Nanobody mutations against a bacterial Fic family protein

The target is a bacterial Fic family protein, or possibly one domain of it: MEHTDPDTDPVQKLLYVFREKPEQGIADPMKALGLSHKPTFRRNYLNPALSQGYLERTIPDKPNSPAQKYRLTGKGRQLIH

Starting nanobody, numbered sequentially along the chain: QVQLVESGGGLVQPGGSLRLSCAASGFTISNYNLYWVRQAPGKGPEWLSHMLRGTSEGKYTDSVKGRFTISRDNAKNTLYLQMNSLKPDDTAVYYCVADKGYYADEIYWGQGTQVTVSS

A model of the two together, with the target as the first chain:
Amino acid sequence: MEHTDPDTDPVQKLLYVFREKPEQGIADPMKALGLSHKPTFRRNYLNPALSQGYLERTIPDKPNSPAQKYRLTGKGRQLIH
Amino acid sequence: QVQLVESGGGLVQPGGSLRLSCAASGFTISNYNLYWVRQAPGKGPEWLSHMLRGTSEGKYTDSVKGRFTISRDNAKNTLYLQMNSLKPDDTAVYYCVADKGYYADEIYWGQGTQVTVSS
């Protein structure tokens, strides 16, 4: 039987992944979360974290850059402190 | 030496307006993520608004969206918070925060400025 963890909020789960490795692309976070579908990861995890200011882009002026990575902001660190 | 100094707080009646300023010295604010945070007595900090580096768009929490406006003047090295339609619930100490990012381990807080909204 599948167990539902009260701390299963996608944004908070993603920020805990970034606590261990504060700057990274999407591949390692997706693997850590057990996700294989990029659009689902972006819609439910990454984009909400970016919009709420918990993560930032490392290359914000080129949002589609293949070198793009993401990292915790000061706000993100405070949430998962 | 790095410093953030908030000013512009004070006593104002409900429905009034205030403009907070945050003058930065010792660093260039355009290289930092910038935030306004407030703390009312007996409550935890509330992160109200931010302007992430490399962007010019402000973001806001729901409680202040439409009433408060964050802005940055890079030439004056100053962050602002324009606060309109103030309510008693906006009473708090307001802090300016600058964050260079995780690896720098540099997050700077100002000393805060008191805003009191009361008739």

All structures and binding changes here are computational predictions, not experimental observations.

Step 1. Probably, p.Arg53Ala with p.Asp99Glu leaves the binder holding the target far less tightly than the parent, the best design so far. In the parent, CDR2 Arg53 forms a salt bridge with target Glu56, and CDR3 Asp99 hydrogen-bonds to the backbone of target Gly74. Alanine drops the charge and glutamate pushes the carboxylate farther out. Either could matter, but the variant cannot be placed reliably.

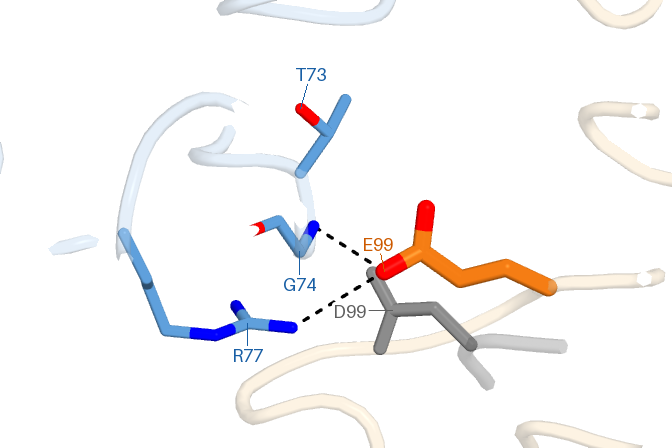
The p.Asp99Glu site near target Thr73, Gly74 and Arg77, with the old side chain gray, the new one orange and target residues blue. The close-ups each come from a single predicted structure, whose polar contacts are dashed; the text follows the consensus of the predictions, so the two can differ.

Step 2. With p.Lys59Gln, p.Asp99Ser and p.Ile107Leu, predicted binding comes out much weaker than for the parent. Binder Lys59 only grazes target Ser51, as Ile107 does target Gly74 and Arg77. Shortening and neutralizing Asp99 disturbs the firmest contact of the three and is the likeliest cause, though no dependable pose emerges.

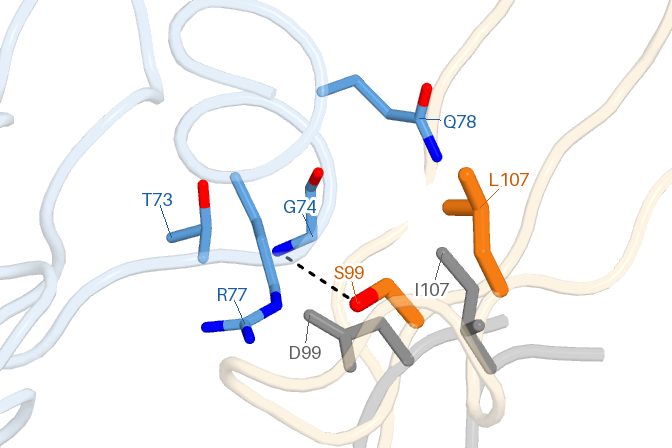
The p.Asp99Ser and p.Ile107Leu sites with target Gly74, Arg77 and Gln78.

Step 3. Once p.Tyr35Ser and p.Tyr102Val are introduced, binding is expected to decrease sharply. The parent's Tyr35, in CDR1, rests against target Lys75, and its Tyr102, in CDR3, against target Pro22. Both rings give way to small side chains and the pose becomes uncertain, so their separate costs are unknown.

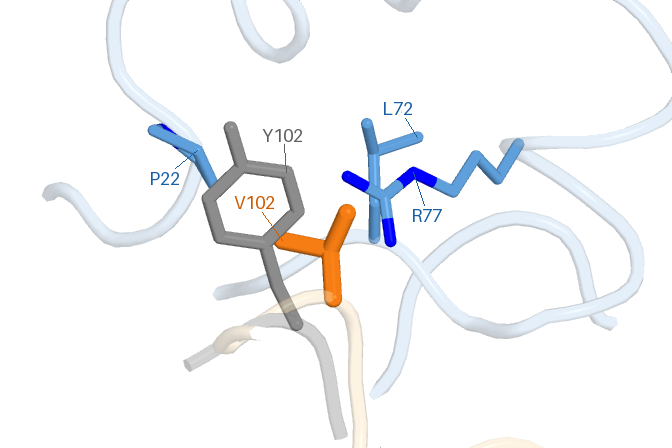
The p.Tyr102Val site with target Pro22, Leu72 and Arg77.

Step 4. The takeaway for p.His50Leu, p.Tyr103Asn and p.Ile107Trp is that predicted binding deteriorates. In the parent, CDR2 His50 lies against target Gly53, Tyr103 has no lasting contact, and Ile107 sits at the interface edge. Losing the histidine ring or adding a bulky tryptophan could spoil the fit, but the variant's placement is too doubtful to tell.

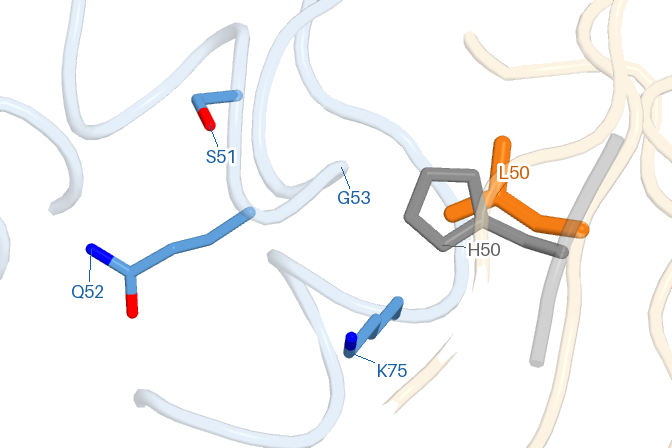
The p.His50Leu site with target Ser51, Gln52, Gly53 and Lys75.

Step 5. If p.Tyr35Phe, p.Leu52Ile and p.Asp105Ser go ahead, the parent is predicted to be outperformed. Binder Phe35 still rests on target Lys75, suggesting that the ring suffices against lysine's long carbon chain. Leu52 sat against target Glu56, whereas Ile52 brushes target Gly53, Glu56 and Thr73. Position 105 has no stable contact before or after. These contacts do not clearly explain the gain. All three mutations carry forward.

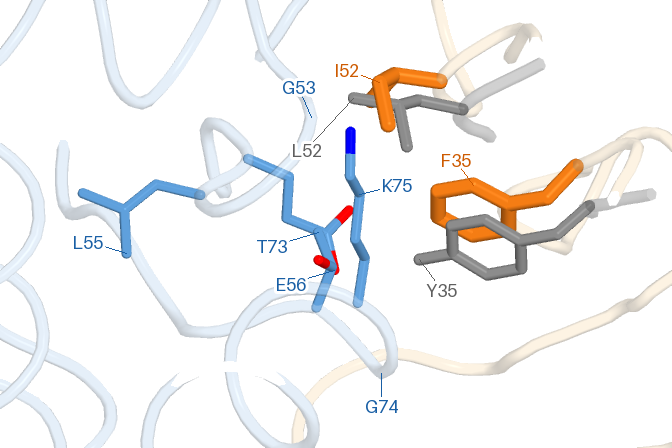
The p.Tyr35Phe and p.Leu52Ile sites with target Gly53, Glu56, Thr73 and Lys75.

Step 6. Probably, p.Asn33Asp, p.Ile52Trp and p.Arg53Pro leave the binder attached far less tightly, and its position is unresolved. The parent's Asn33 (CDR1) and Arg53 both bond to target Glu56. Aspartate would repel that acid, proline cannot form the salt bridge, and tryptophan may crowd the same patch.

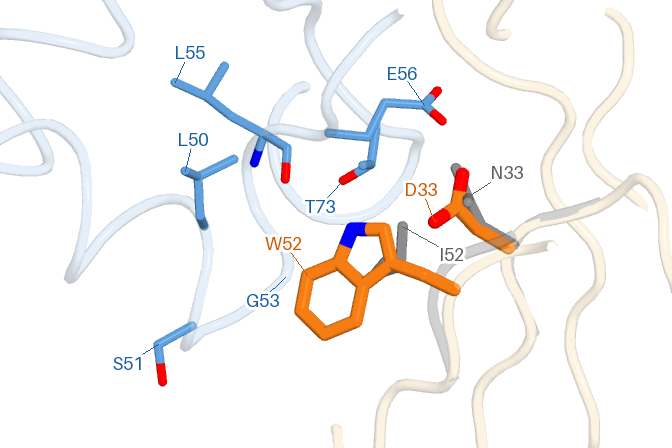
The p.Ile52Trp and p.Asn33Asp variant laid onto the parent's pose, near target Gly53, Glu56 and Thr73.

Step 7. With p.Arg53Gly and p.Asp99Thr, modelled binding comes out much weaker, with no trustworthy pose. Glycine leaves nothing to pair with target Glu56, and short, branched threonine may not reproduce aspartate's bond to the target's Gly74 backbone.

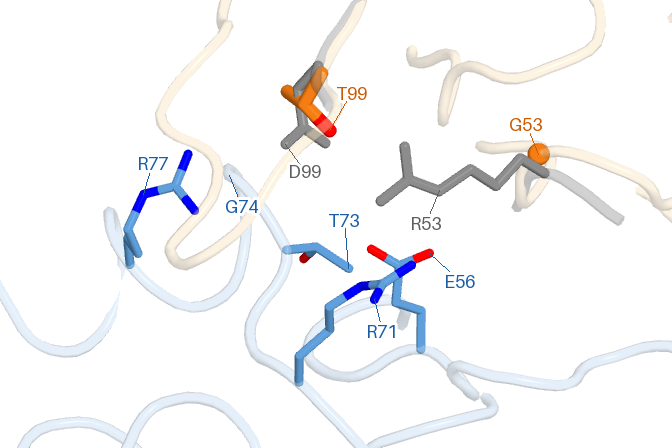
The p.Asp99Thr and p.Arg53Gly variant laid onto the parent's pose, near target Glu56, Arg71 and Gly74.

Step 8. Once p.Arg53Tyr, p.Asp99Gly and p.Tyr103Arg are made, binding is expected to fall steeply. Tyrosine offers target Glu56 no countercharge, and glycine removes the side chain that bonds to target Gly74. Binder position 103, which skims target Arg77, also acquires a like charge. These explanations are tentative because the variant does not dock convincingly.

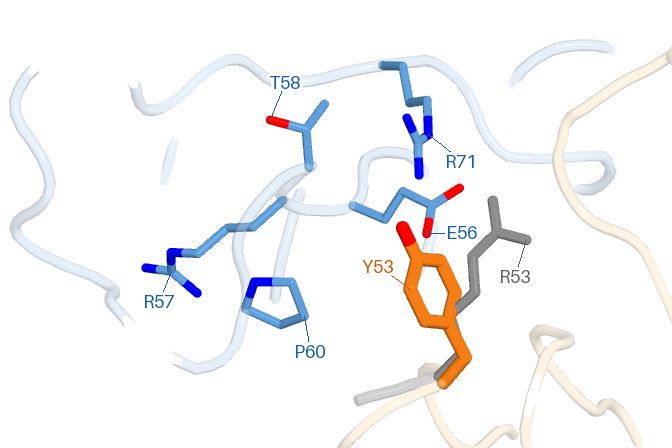
The p.Arg53Tyr variant laid onto the parent's pose, near target Glu56, Pro60 and Arg71.

Step 9. For p.Lys100Gly and p.Ala104Pro, the takeaway is that predicted binding improves. Both CDR3 positions lose contacts: Lys100 grazed target Glu56, and Ala104 leaned on target Arg77. Binder Tyr102 swaps its backbone hydrogen bond to that arginine for packing, while Asp99 now sits near the like-charged target Glu56. Glycine and proline may favor a better loop shape, since the contacts alone do not account for the gain. Both mutations join the parent.

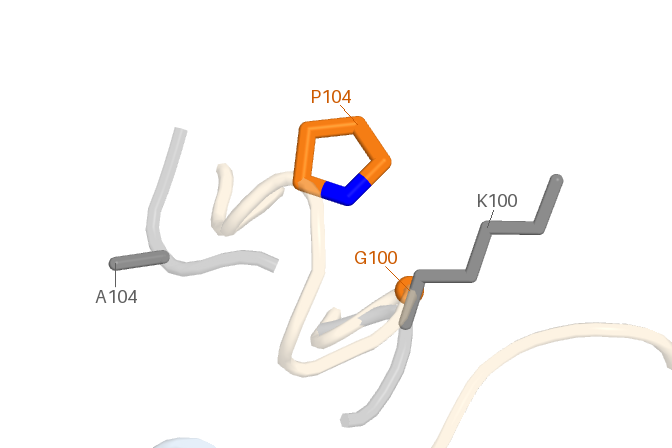
The p.Ala104Pro and p.Lys100Gly sites, with the old binder laid onto the new pose and no target residue close enough to draw.

Step 10. If p.Arg53Asn and p.Ser105Thr go ahead, the parent is predicted to remain much the better binder. Asn53 only skims target Glu56 and Pro60, so the salt bridge is gone. Thr105 presses closer to target Arg77 and Ile52 settles on target Gly53, but Asp99 loses target Thr73, and Tyr102 loses target Pro22 and Arg77. The added packing apparently cannot repay these losses.

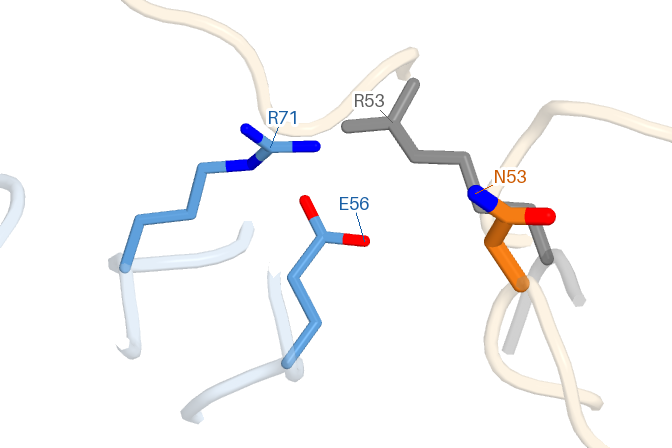
The p.Arg53Asn site with target Glu56 and Arg71.

Step 11. Probably, p.Thr55Asp, p.Tyr102Ser and p.Glu106Pro leave the binder gripping the target more tightly. Ser102 gives up tyrosine's contacts with target Pro22, Leu72 and Arg77. Binder position 55 still has no settled contact, and 106 still brushes target Arg77. The benefit may be indirect, because Ile52 now nestles against target Gly53 and Glu56, and Arg53 adds a hydrogen bond to the backbone of target Arg57. All three mutations carry forward.

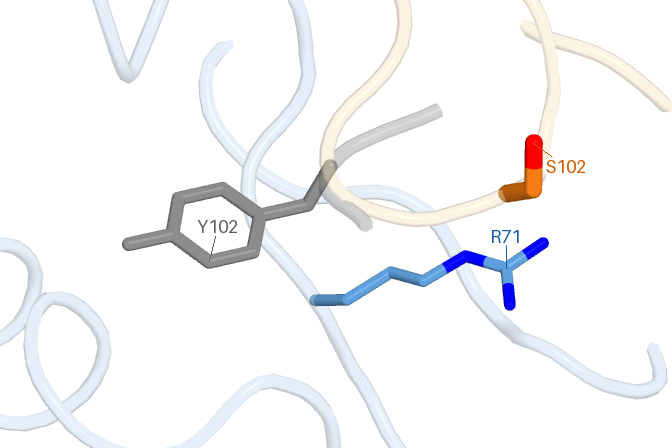
The p.Tyr102Ser site near target Arg71, with the old binder laid onto the new pose.

Step 12. With p.Asn33Tyr, p.Arg53Asp and p.Ser105Trp, computed binding comes out far weaker and the pose is undetermined. Aspartate puts a negative charge where arginine paired with target Glu56, which is probably costly. Large rings also replace binder Asn33, which bonds to that glutamate, and Ser105, whose backbone bonds to target Arg77.

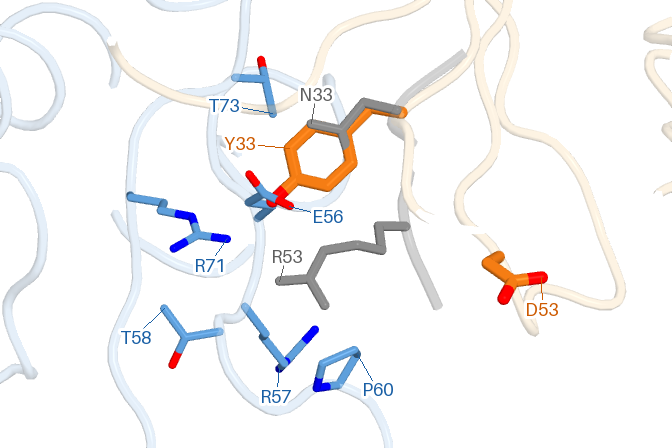
The p.Arg53Asp and p.Asn33Tyr variant laid onto the parent's pose, near target Glu56, Arg57 and Pro60.

Step 13. Once p.Gly54Ala, p.Asp99Phe and p.Ser105Thr are applied, binding is expected to drop markedly. Binder Gly54 is only lightly against target Pro60, and threonine adds just a methyl at 105. Phenylalanine is the likelier problem, being bulky and unable to make Asp99's side-chain bond to target Gly74, but no clear pose confirms this.

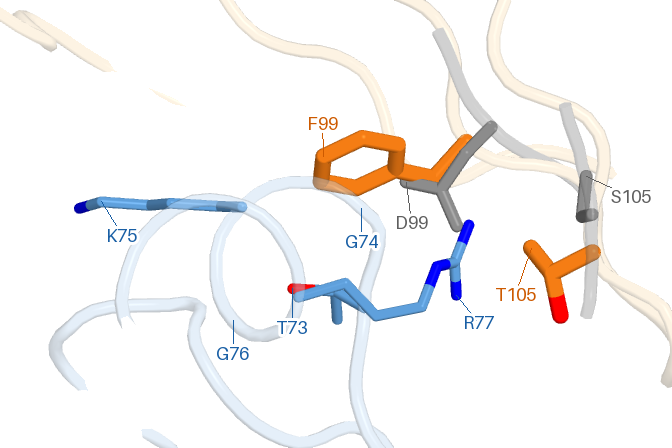
The p.Asp99Phe and p.Ser105Thr variant laid onto the parent's pose, near target Thr73, Gly74 and Arg77.

Step 14. The takeaway for p.Asn33Asp, p.Gly101Met and p.Ser105Asp is that predicted binding deteriorates severely. Asp33 would again face the acidic target Glu56. The parent's Gly101 and Ser105 bond through their backbones to target Arg71 and Arg77 respectively, and larger side chains might distort that loop. The variant finds no credible placement.

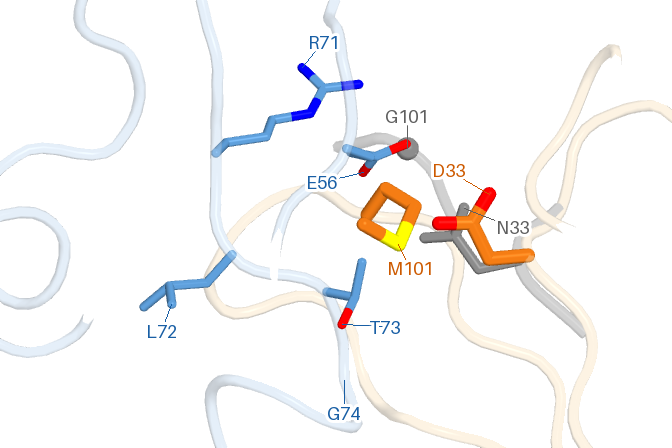
The p.Gly101Met and p.Asn33Asp variant laid onto the parent's pose, near target Glu56 and Arg71.

Step 15. If p.Asp99Asn, p.Gly101Ser and p.Ser102Gln go ahead, the parent is expected to bind far better than the variant. Asn99 keeps the bond to target Gly74 and removes the like-charge pairing with target Glu56, though it loses packing on target Thr73. Ser101 retains the backbone bond to target Arg71, and Gln102, like serine, has no regular contact. So small a change in contacts leaves the large drop mostly unexplained.

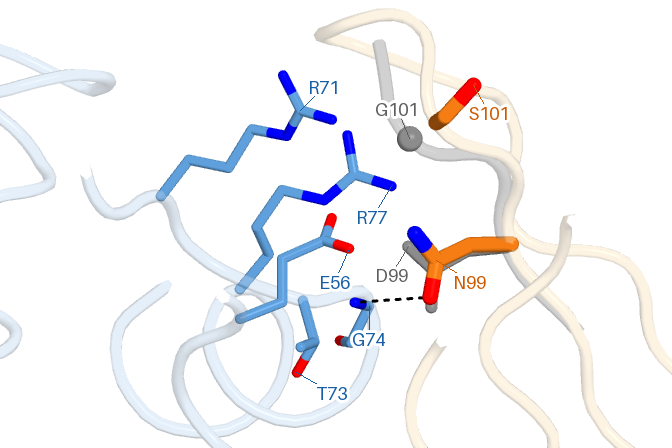
The p.Asp99Asn and p.Gly101Ser sites with target Glu56, Arg71, Thr73 and Gly74.

Step 16. Probably, p.Phe35Tyr, p.Ile52Leu and p.Ser105Asp, which reverse step 5, leave the binder much less tightly bound. Tyr35 gains a hydrogen bond to the target's Gly74 backbone, and Asp105 keeps the backbone bond to target Arg77. However, Leu52 moves from target Gly53 and Glu56 to Thr73. Binder His50 loses its bond to the target's Ser51 backbone, and Arg53 lets go of target Arg57 and Pro60. A poorer seating of CDR2 may outweigh the new bond.

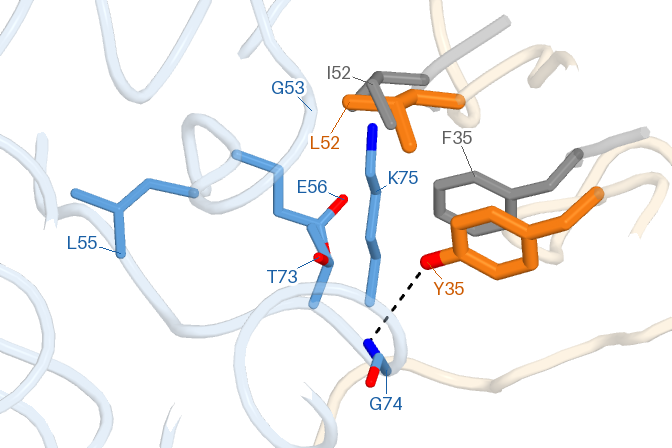
The p.Ile52Leu and p.Phe35Tyr sites with target Gly53, Glu56, Thr73, Gly74 and Lys75.

Step 17. With p.Asp99Ser and p.Pro106Val, predicted binding comes out far weaker. Ser99 still bonds to target Gly74 but no longer packs on it or Thr73, while Val106 grazes target Arg77 as proline did. Binder Ile107 shifts from target Gln78 to Arg77, and Arg53 and Ser105 gain bonds to target Thr58 and Arg77 respectively. Extra hydrogen bonds seem not to offset the lost packing or proline's rigidity.

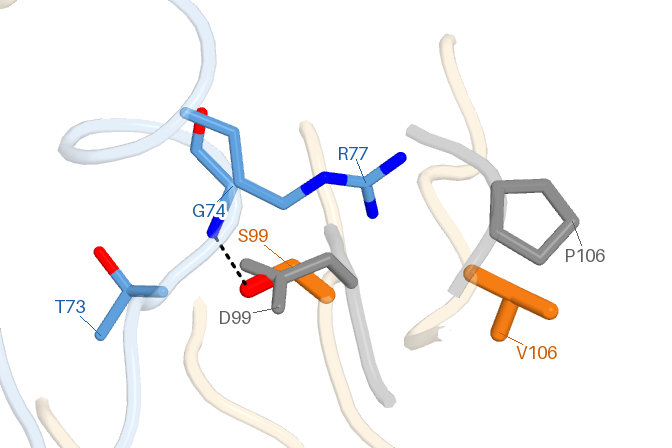
The p.Asp99Ser and p.Pro106Val sites with target Thr73, Gly74 and Arg77.

Step 18. Once p.Ile52Met and p.Tyr103Phe are considered, binding is expected to decrease greatly. The parent's Tyr103 now covers target Pro22, Leu72 and Arg77, the patch Tyr102 once held, and phenylalanine loses the Leu72 contact. Met52 keeps isoleucine's partners, yet neighboring Arg53 loses target Arg57 and Pro60, and Asp99 is no longer near target Glu56. Either conservative swap may be loosening the fit.

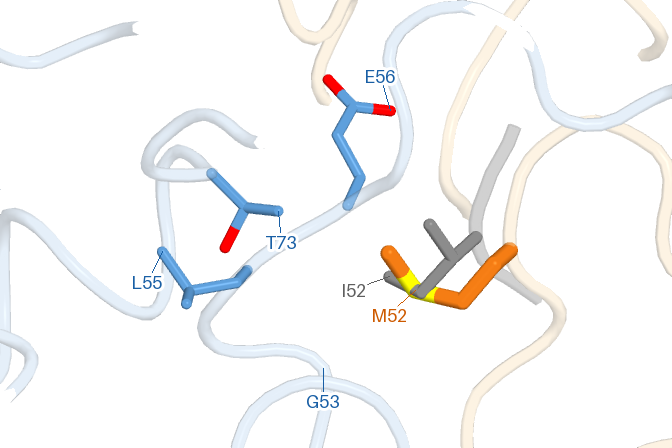
The p.Ile52Met site with target Gly53, Leu55, Glu56 and Thr73.

The best design combines steps 5, 9 and 11, has a confidently modelled interface, and is predicted to bind far better than the start: QVQLVESGGGLVQPGGSLRLSCAASGFTISNYNLFWVRQAPGKGPEWLSHMIRGDSEGKYTDSVKGRFTISRDNAKNTLYLQMNSLKPDDTAVYYCVADGGSYPSPIYWGQGTQVTVSS

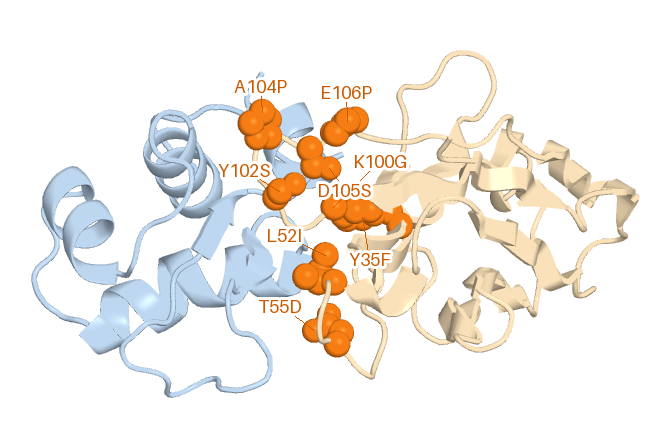
The final complex, with the target pale blue, the binder pale orange and side chains that differ from the start as orange spheres.

Mutations always came in groups, so single-position preferences are inferences. At the target's Glu56 strand, the predictions favor binder Arg53 for the salt bridge, neutral Asn33 as a hydrogen-bond partner, and branched Ile52 for packing, with His50 against target Ser51 to Gly53. At the target helix beginning at Gly74, they favor Asp99 for both bonding and packing, and Phe35, framework Trp47 and Ile107 as nonpolar cover for target Gly74, Lys75 and Gln78.

The rest of CDR3 fares best with Tyr103 on target Pro22, Leu72 and Arg77, small Gly101 and Ser105 making backbone bonds to target Arg71 and Arg77, and Gly100, Ser102, Pro104 and Pro106 possibly shaping the loop. The predictions argue against replacing binder Arg53 or Asp99, despite the like charges near each, against acids at 33 or 53, and against bulky rings at 52, 99 or 105.